# Designing a nanobody against a schistosome UPF0506 protein

The target is a small, cysteine-rich UPF0506 domain-containing protein from the Schistosomatidae, the blood flukes; the sequence may cover just one domain.

Target sequence: MYINTPVDALQCRKLNESCSKTVFSRCCDNLVCKMGGVNKCVKCLDFGDTCIKSSECCHGKCRLFACKNIK

Its site is made mostly of loops, around target residues 18–25, 35–39, 50–53 and 63–65. The binder is a 121-residue nanobody.

Starting design: QVQLVESGGGLVQAGGSLRLSCTASGYTFGIFIMAWYRQAPGKERELVAAITSGGEADYADSVKGRFTISRDNTKNTVSLQMDSLKPEDTAVYYCNAIVQDPRPRTSNRFWGQGTQVTVSS

Numbering is sequential along each chain, not by an antibody scheme. All structures and binding outcomes here are computed, not measured. Each mutant is compared with the template, the best design so far, and replacements always refer to the binder.

## CDR3 and the flanking loops

What does p.Gln100Asp do in CDR3? It is predicted to impair binding. The binder's Gln100 hydrogen-bonds to the backbone of target Lys21 and Thr22 and rests against Met35, whereas the mutant has no reliable docking position. Aspartate is shorter and cannot donate hydrogen bonds, so it probably fails to reproduce these contacts.

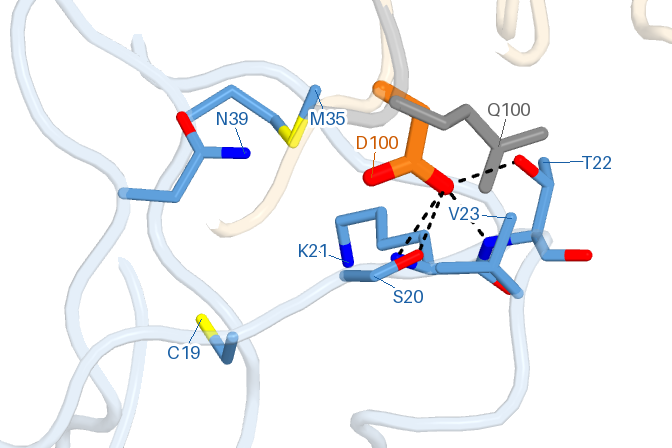
Replacement p.Gln100Asp near target Lys21, Thr22 and Met35, with the old side chain gray, the new one orange and target residues blue. Dashes in these pictures mark polar contacts in a single prediction; the discussion ignores those that don't recur across predictions.

How does p.Arg103Tyr, further along CDR3, fare? It comes out far behind in the prediction, with no dependable placement on the target. The arginine only grazes target Ser18, so its contacts do not explain a loss this large.

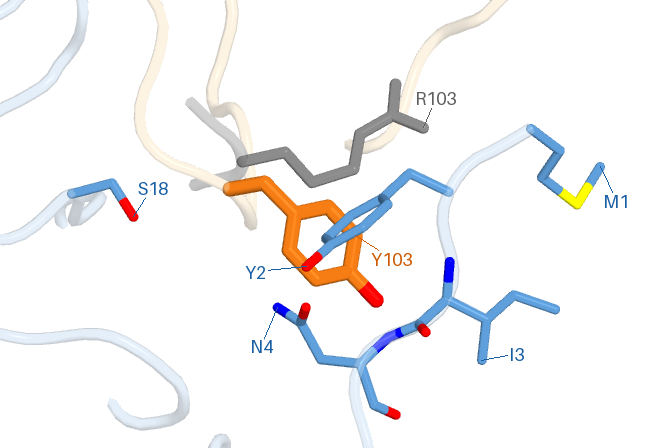
Replacement p.Arg103Tyr, overlaid on the template's pose, with target Ser18 and residues 1–4.

What if p.Arg103His is combined with p.Thr28Tyr and p.Phe32Val in CDR1? Predicted binding is greatly reduced, and the docking is uncertain. The binder's Thr28 and Arg103 hardly reach the target, but its Phe32 lies against target Lys21, Met35 and Ile52. Valine would fill less of that greasy patch, although the other replacements may share the blame.

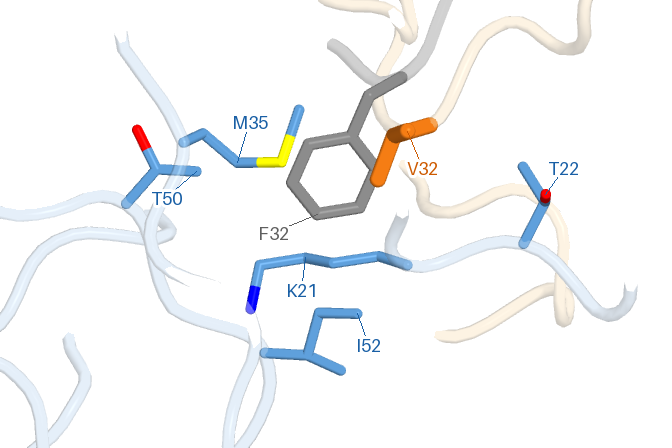
Replacement p.Phe32Val beside target Lys21, Met35 and Ile52.

Can CDR2 take p.Asp58Tyr? This mutant is far inferior by the score. The binder's Asp58 hydrogen-bonds to the backbone of target Leu64 and sits against Leu64 and Phe65; with tyrosine, no convincing complex forms in the model. A ring might seem to suit such hydrophobic neighbours, but the position appears to favor a compact hydrogen-bond acceptor.

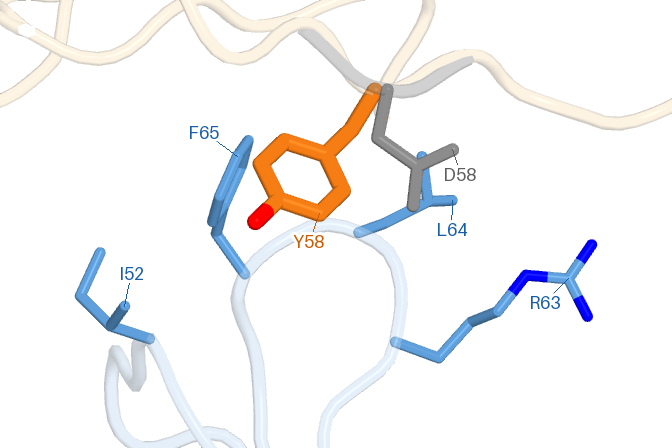
Replacement p.Asp58Tyr, overlaid on the template's pose, near target Arg63, Leu64 and Phe65.

What follows from p.Phe29Ser, p.Ile98Glu and p.Gln100Arg together? Predicted binding is much weaker, and no pose is trustworthy. The binder's Phe29 has no stable contact, while its Ile98 covers target Met35, Gly36 and Thr50. Putting charges there and at the hydrogen-bonding Gln100 could be costly, but the effects cannot be separated.

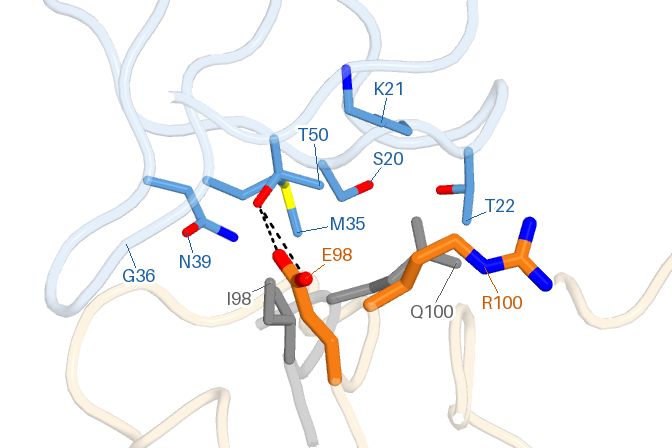
Replacements p.Gln100Arg and p.Ile98Glu near target Lys21, Thr22, Met35 and Thr50.

How does p.Gln100Asp behave alongside p.Glu56Ile and p.Arg105Gly? The combination is predicted to impair binding severely, leaving the placement unresolved. The binder's Glu56 merely brushes target Phe65, and its Arg105 target Val38. Aspartate 100 is already unfavorable alone, and glycine may add to the cost by loosening CDR3.

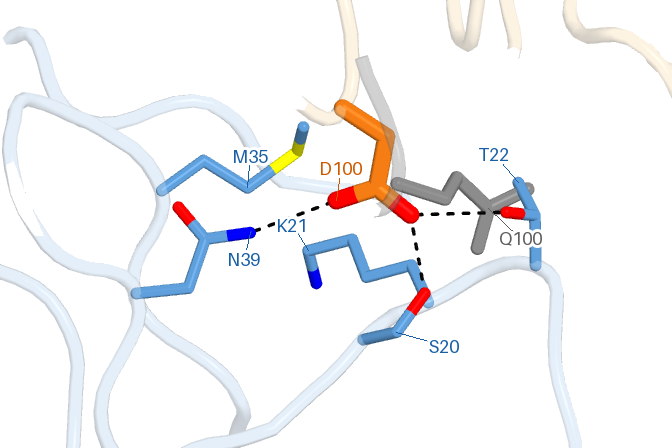
Replacement p.Gln100Asp beside target Lys21, Thr22, Met35 and Asn39.

What about p.Ile51Ser and p.Thr52Tyr in CDR2, with p.Asn108Met in CDR3? The mutant falls far behind in the prediction and docks unreliably. The binder's Thr52 rests on target Phe65, which its Ile51 scarcely meets, and its Asn108 hydrogen-bonds to target Gly37 and Asn39. Methionine cannot make the same side-chain bonds, and position 51 usually supports the nanobody's core, so there are several possible causes.

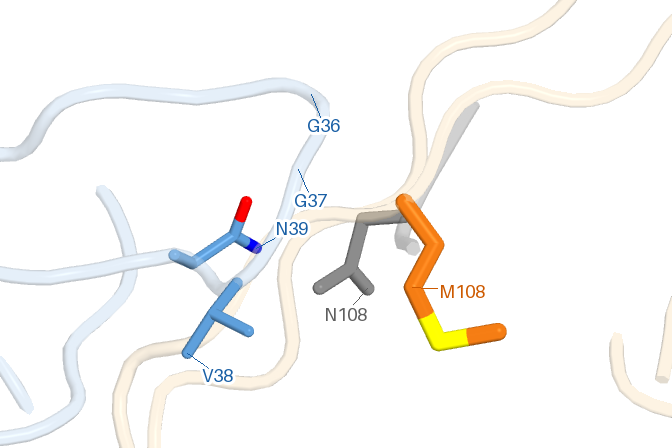
Replacement p.Asn108Met, overlaid on the template's pose, with target Gly36, Gly37, Val38 and Asn39.

## The CDR3 tip and CDR2

What happens with p.Glu56Arg, p.Pro104Tyr and p.Arg105Tyr? Predicted binding is greatly improved, and this mutant becomes the template. The pose shifts. The binder's Tyr105, replacing an arginine that hardly touched, lies against target Ser18, Cys19 and Ser25, hydrogen-bonds to Arg13 and pairs its backbone with Asn39. Its Arg56 reaches the backbone of target Ile52, while its Tyr104 makes no stable contact where proline touched target Ser18.

Elsewhere, the binder's Thr106 settles on target Gly37 and Val38, and its Ser107 on target Met35. Its Ile98 draws away from Met35, and its Val99 and Pro102 lose backbone hydrogen bonds. CDR3 seems to find a better seat, though no single replacement can take the credit.

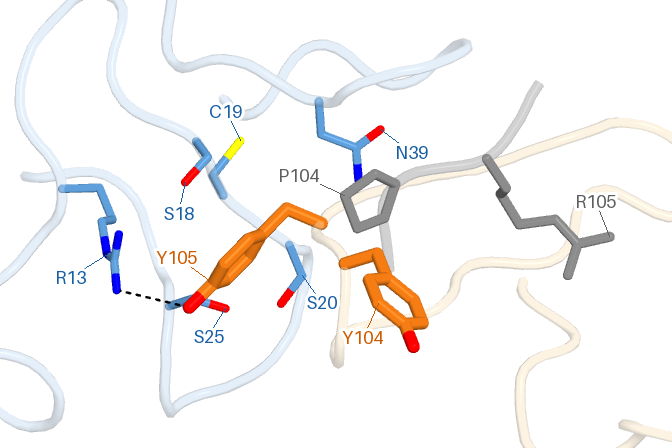
Replacements p.Arg105Tyr and p.Pro104Tyr near target Arg13, Ser18, Cys19 and Asn39, with the earlier binder overlaid on the mutant's pose.

How does this template respond to p.Asp58Glu, p.Tyr105Glu and p.Thr106Arg? Predicted binding is reduced. In the template, the binder's Asp58 now forms a salt bridge with target Arg63; Glu58 loses it but keeps the bond to target Leu64. The binder's Glu105 gains a salt bridge with target Arg13 and a hydrogen bond to Ser18, and its Arg106 packs much as threonine did. The new polar contacts apparently do not offset what is lost, perhaps the Arg63 pairing or the broad tyrosine ring.

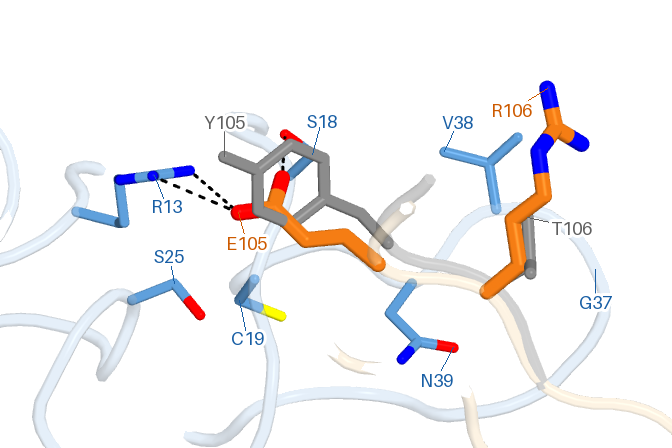
Replacements p.Tyr105Glu and p.Thr106Arg near target Arg13, Ser18, Gly37 and Val38.

What is the effect of p.Ala57Val, p.Asp58Val and p.Ser107Thr? The mutant is far inferior by the score. The binder's Val58 still touches target Leu64 and Phe65 but loses both the salt bridge and the backbone hydrogen bond. Its Thr107 keeps most of serine's contacts, except the bond to the backbone of target Gly36, and position 57 loses a faint touch on target Phe65. The missing polar bonds are the likeliest cause.

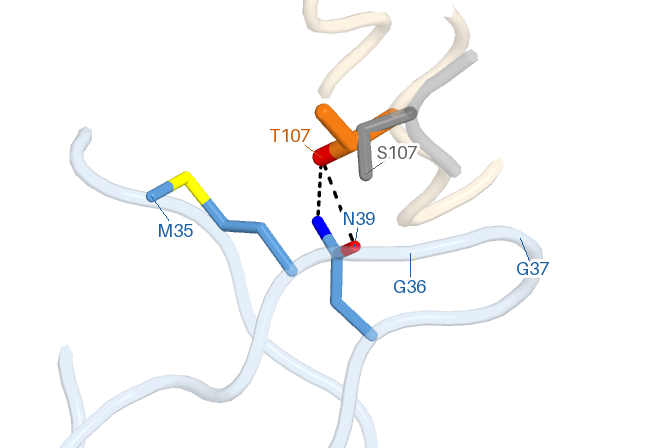
Replacement p.Ser107Thr beside target Met35, Gly36, Gly37 and Asn39.

Where do p.Ala50Met, p.Asp58Tyr and p.Tyr105Val leave the design? It comes out far behind in the prediction, without a credible pose. Methionine may crowd target Phe65, against which the binder's small Ala50 fits, and valine offers less surface than Tyr105 to target Ser18, Cys19 and Ser25. Tyrosine 58, costly alone in the starting design, is also suspect.

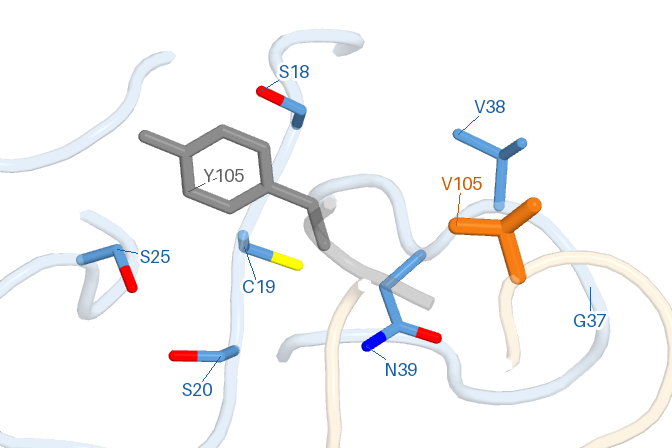
Replacement p.Tyr105Val, overlaid on the template's pose, near target Ser18, Cys19, Ser25 and Asn39.

## Around the target's glycine loop and Phe65

What do p.Ile51Pro, p.Thr106His and p.Ser107His do together? They are predicted to impair binding sharply, and docking becomes uncertain. The binder's Thr106 and Ser107 fit closely along target residues 35–39, where imidazole rings may be too bulky. Proline at binder position 51, which hardly contacts the target, could instead distort the strand leading into CDR2.

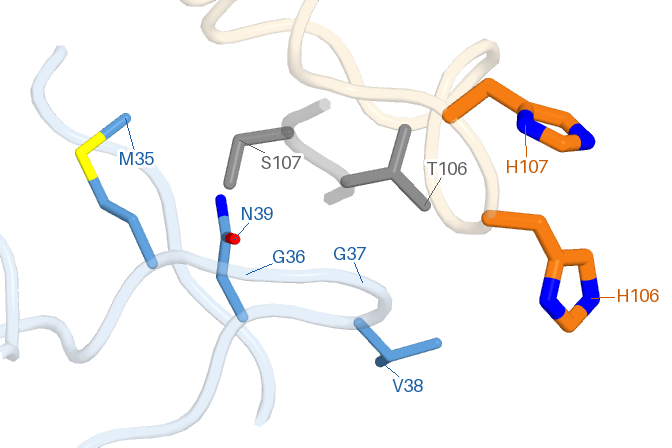
Replacements p.Ser107His and p.Thr106His, overlaid on the template's pose, along target Met35 to Asn39.

And p.Ser107Asp on its own? Predicted binding is essentially unchanged, so serine stays. Like serine, the binder's Asp107 touches target Met35 and hydrogen-bonds to Gly36, Gly37 and Asn39. The binder's Gln100 gains contacts with target Ser20 and Asn39, while its Tyr105 leaves target Ser25 and its Thr106 leaves target Val38. Either small polar side chain seems to suit this loop's exposed backbone.

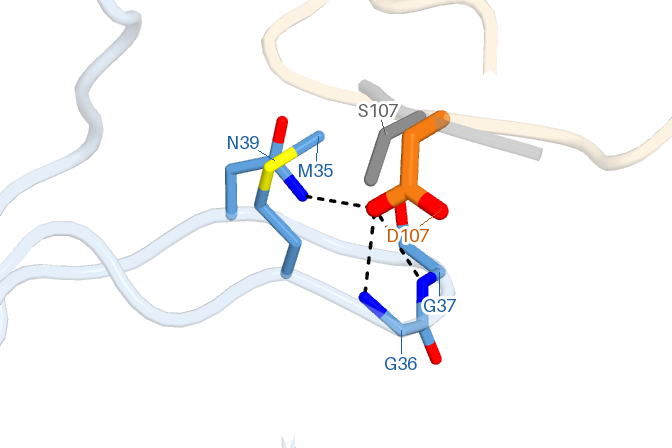
Replacement p.Ser107Asp beside target Met35, Gly36, Gly37 and Asn39.

How does a mutant with p.Ile51Val, p.Asp58Trp and p.Ile98Lys compare? Its predicted binding is far weaker, with no reliable placement. The binder's Ile51 and Ile98 only skim the target in this template, whereas its Asp58 bonds to target Arg63 and Leu64. Trading that carboxylate for a large ring is a plausible cause, though it is not isolated here.

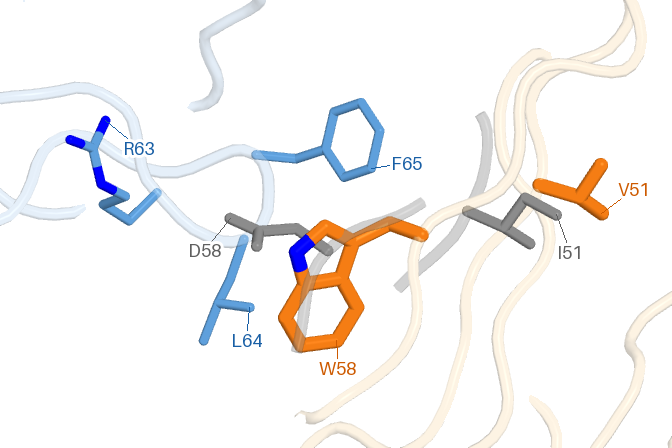
Replacements p.Asp58Trp and p.Ile51Val near target Arg63, Leu64 and Phe65.

Does p.Tyr59Phe, at the end of CDR2, matter? The mutant is about level by the score, and the template keeps tyrosine. Both residues hydrogen-bond to target Arg63 through their backbone, so the hydroxyl appears to contribute little.

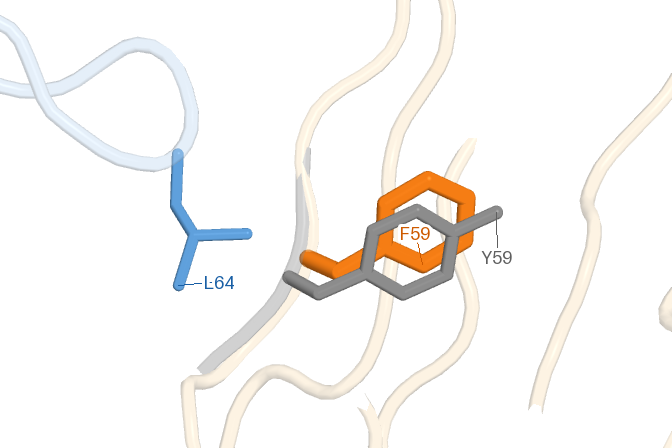
Replacement p.Tyr59Phe near target Leu64.

What results from p.Thr52Phe, p.Arg56Ile and p.Gln100Asp? Predicted binding is heavily reduced, and the pose is in doubt. Isoleucine cannot make the side-chain bond from binder Arg56 to the backbone of target Ile52, and aspartate again removes the glutamine that bonds to target Lys21. These changes obscure whatever phenylalanine does beside target Phe65.

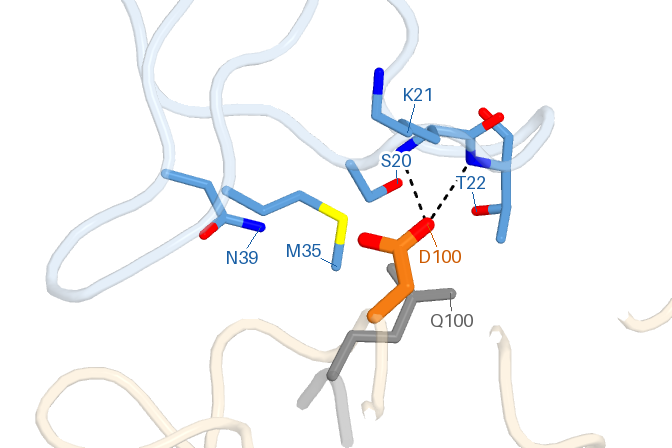
Replacement p.Gln100Asp near target Ser20, Lys21, Thr22 and Met35.

What does p.Thr52Tyr do alone? It is predicted to improve binding, and the mutant becomes the template. Threonine touched only target Phe65, but the binder's Tyr52 spans target Ile52 and Phe65, while its Asp58 gives up contact with Phe65. The ring probably covers this hydrophobic patch more fully. The same replacement appeared in an unfavorable combination on the starting design, which shows how little a group reveals about one member.

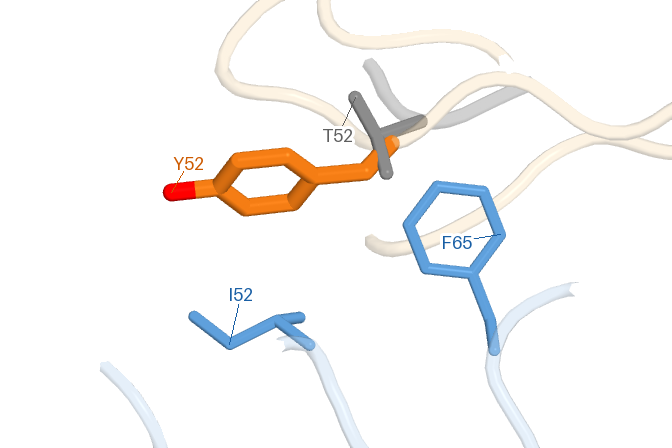
Replacement p.Thr52Tyr beside target Ile52 and Phe65.

What changes with p.Tyr52Phe? The prediction puts it roughly even with the template, which retains tyrosine. The binder's Phe52 lies against the same target residues, Ile52 and Phe65, suggesting that the ring provides the benefit and the hydroxyl is dispensable.

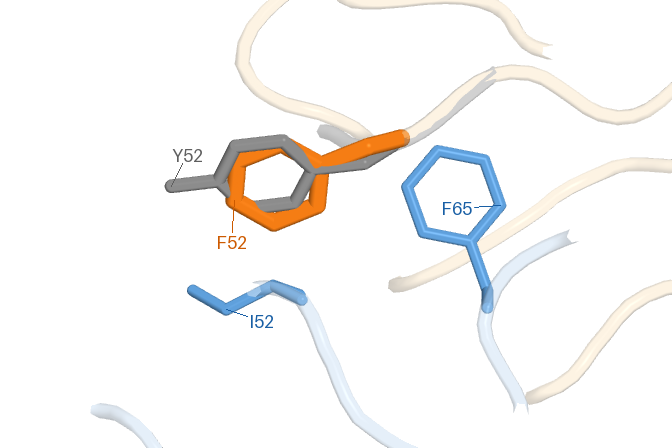
Replacement p.Tyr52Phe beside target Ile52 and Phe65.

## The whole interface

The best design carries p.Thr52Tyr, p.Glu56Arg, p.Pro104Tyr and p.Arg105Tyr. Its predicted binding is far stronger than that of the starting design, although the modelled interface is only moderately confident.

Final design: QVQLVESGGGLVQAGGSLRLSCTASGYTFGIFIMAWYRQAPGKERELVAAIYSGGRADYADSVKGRFTISRDNTKNTVSLQMDSLKPEDTAVYYCNAIVQDPRYYTSNRFWGQGTQVTVSS

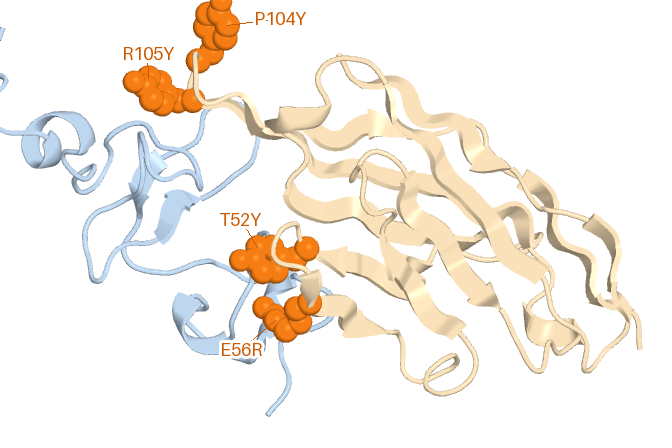
The final complex, with the target pale blue, the binder pale orange and side chains that differ from the start as orange spheres.

Around target Ile52, Leu64 and Phe65, the predictions favor hydrophobic cover: an aromatic ring at binder position 52, alongside Phe32, Ile33, Leu47 and Ala50. At the edge of this patch they favor aspartate at binder position 58, which pairs with target Arg63 and bonds to the Leu64 backbone. The binder's Asp61 also pairs with Arg63, though its Lys64 brings a like charge close by.

In CDR3, they favor glutamine at 100 against target Lys21 and Met35, and serine or aspartate at 107 along the target's glycine loop, with Thr106 beside it. Tyrosine at 105, over target Ser18, Cys19 and Ser25, and arginine at 56, bonding to the target's Ile52 backbone, are supported only as a group with Tyr104.

The clearest things to avoid, by these predictions, are tyrosine at binder position 58, aspartate at 100 and, for reasons the contacts do not show, tyrosine at 103. Other substitutes at 58, a smaller residue at 32 and bulky rings at 106 and 107 also look unfavorable, but only in combinations.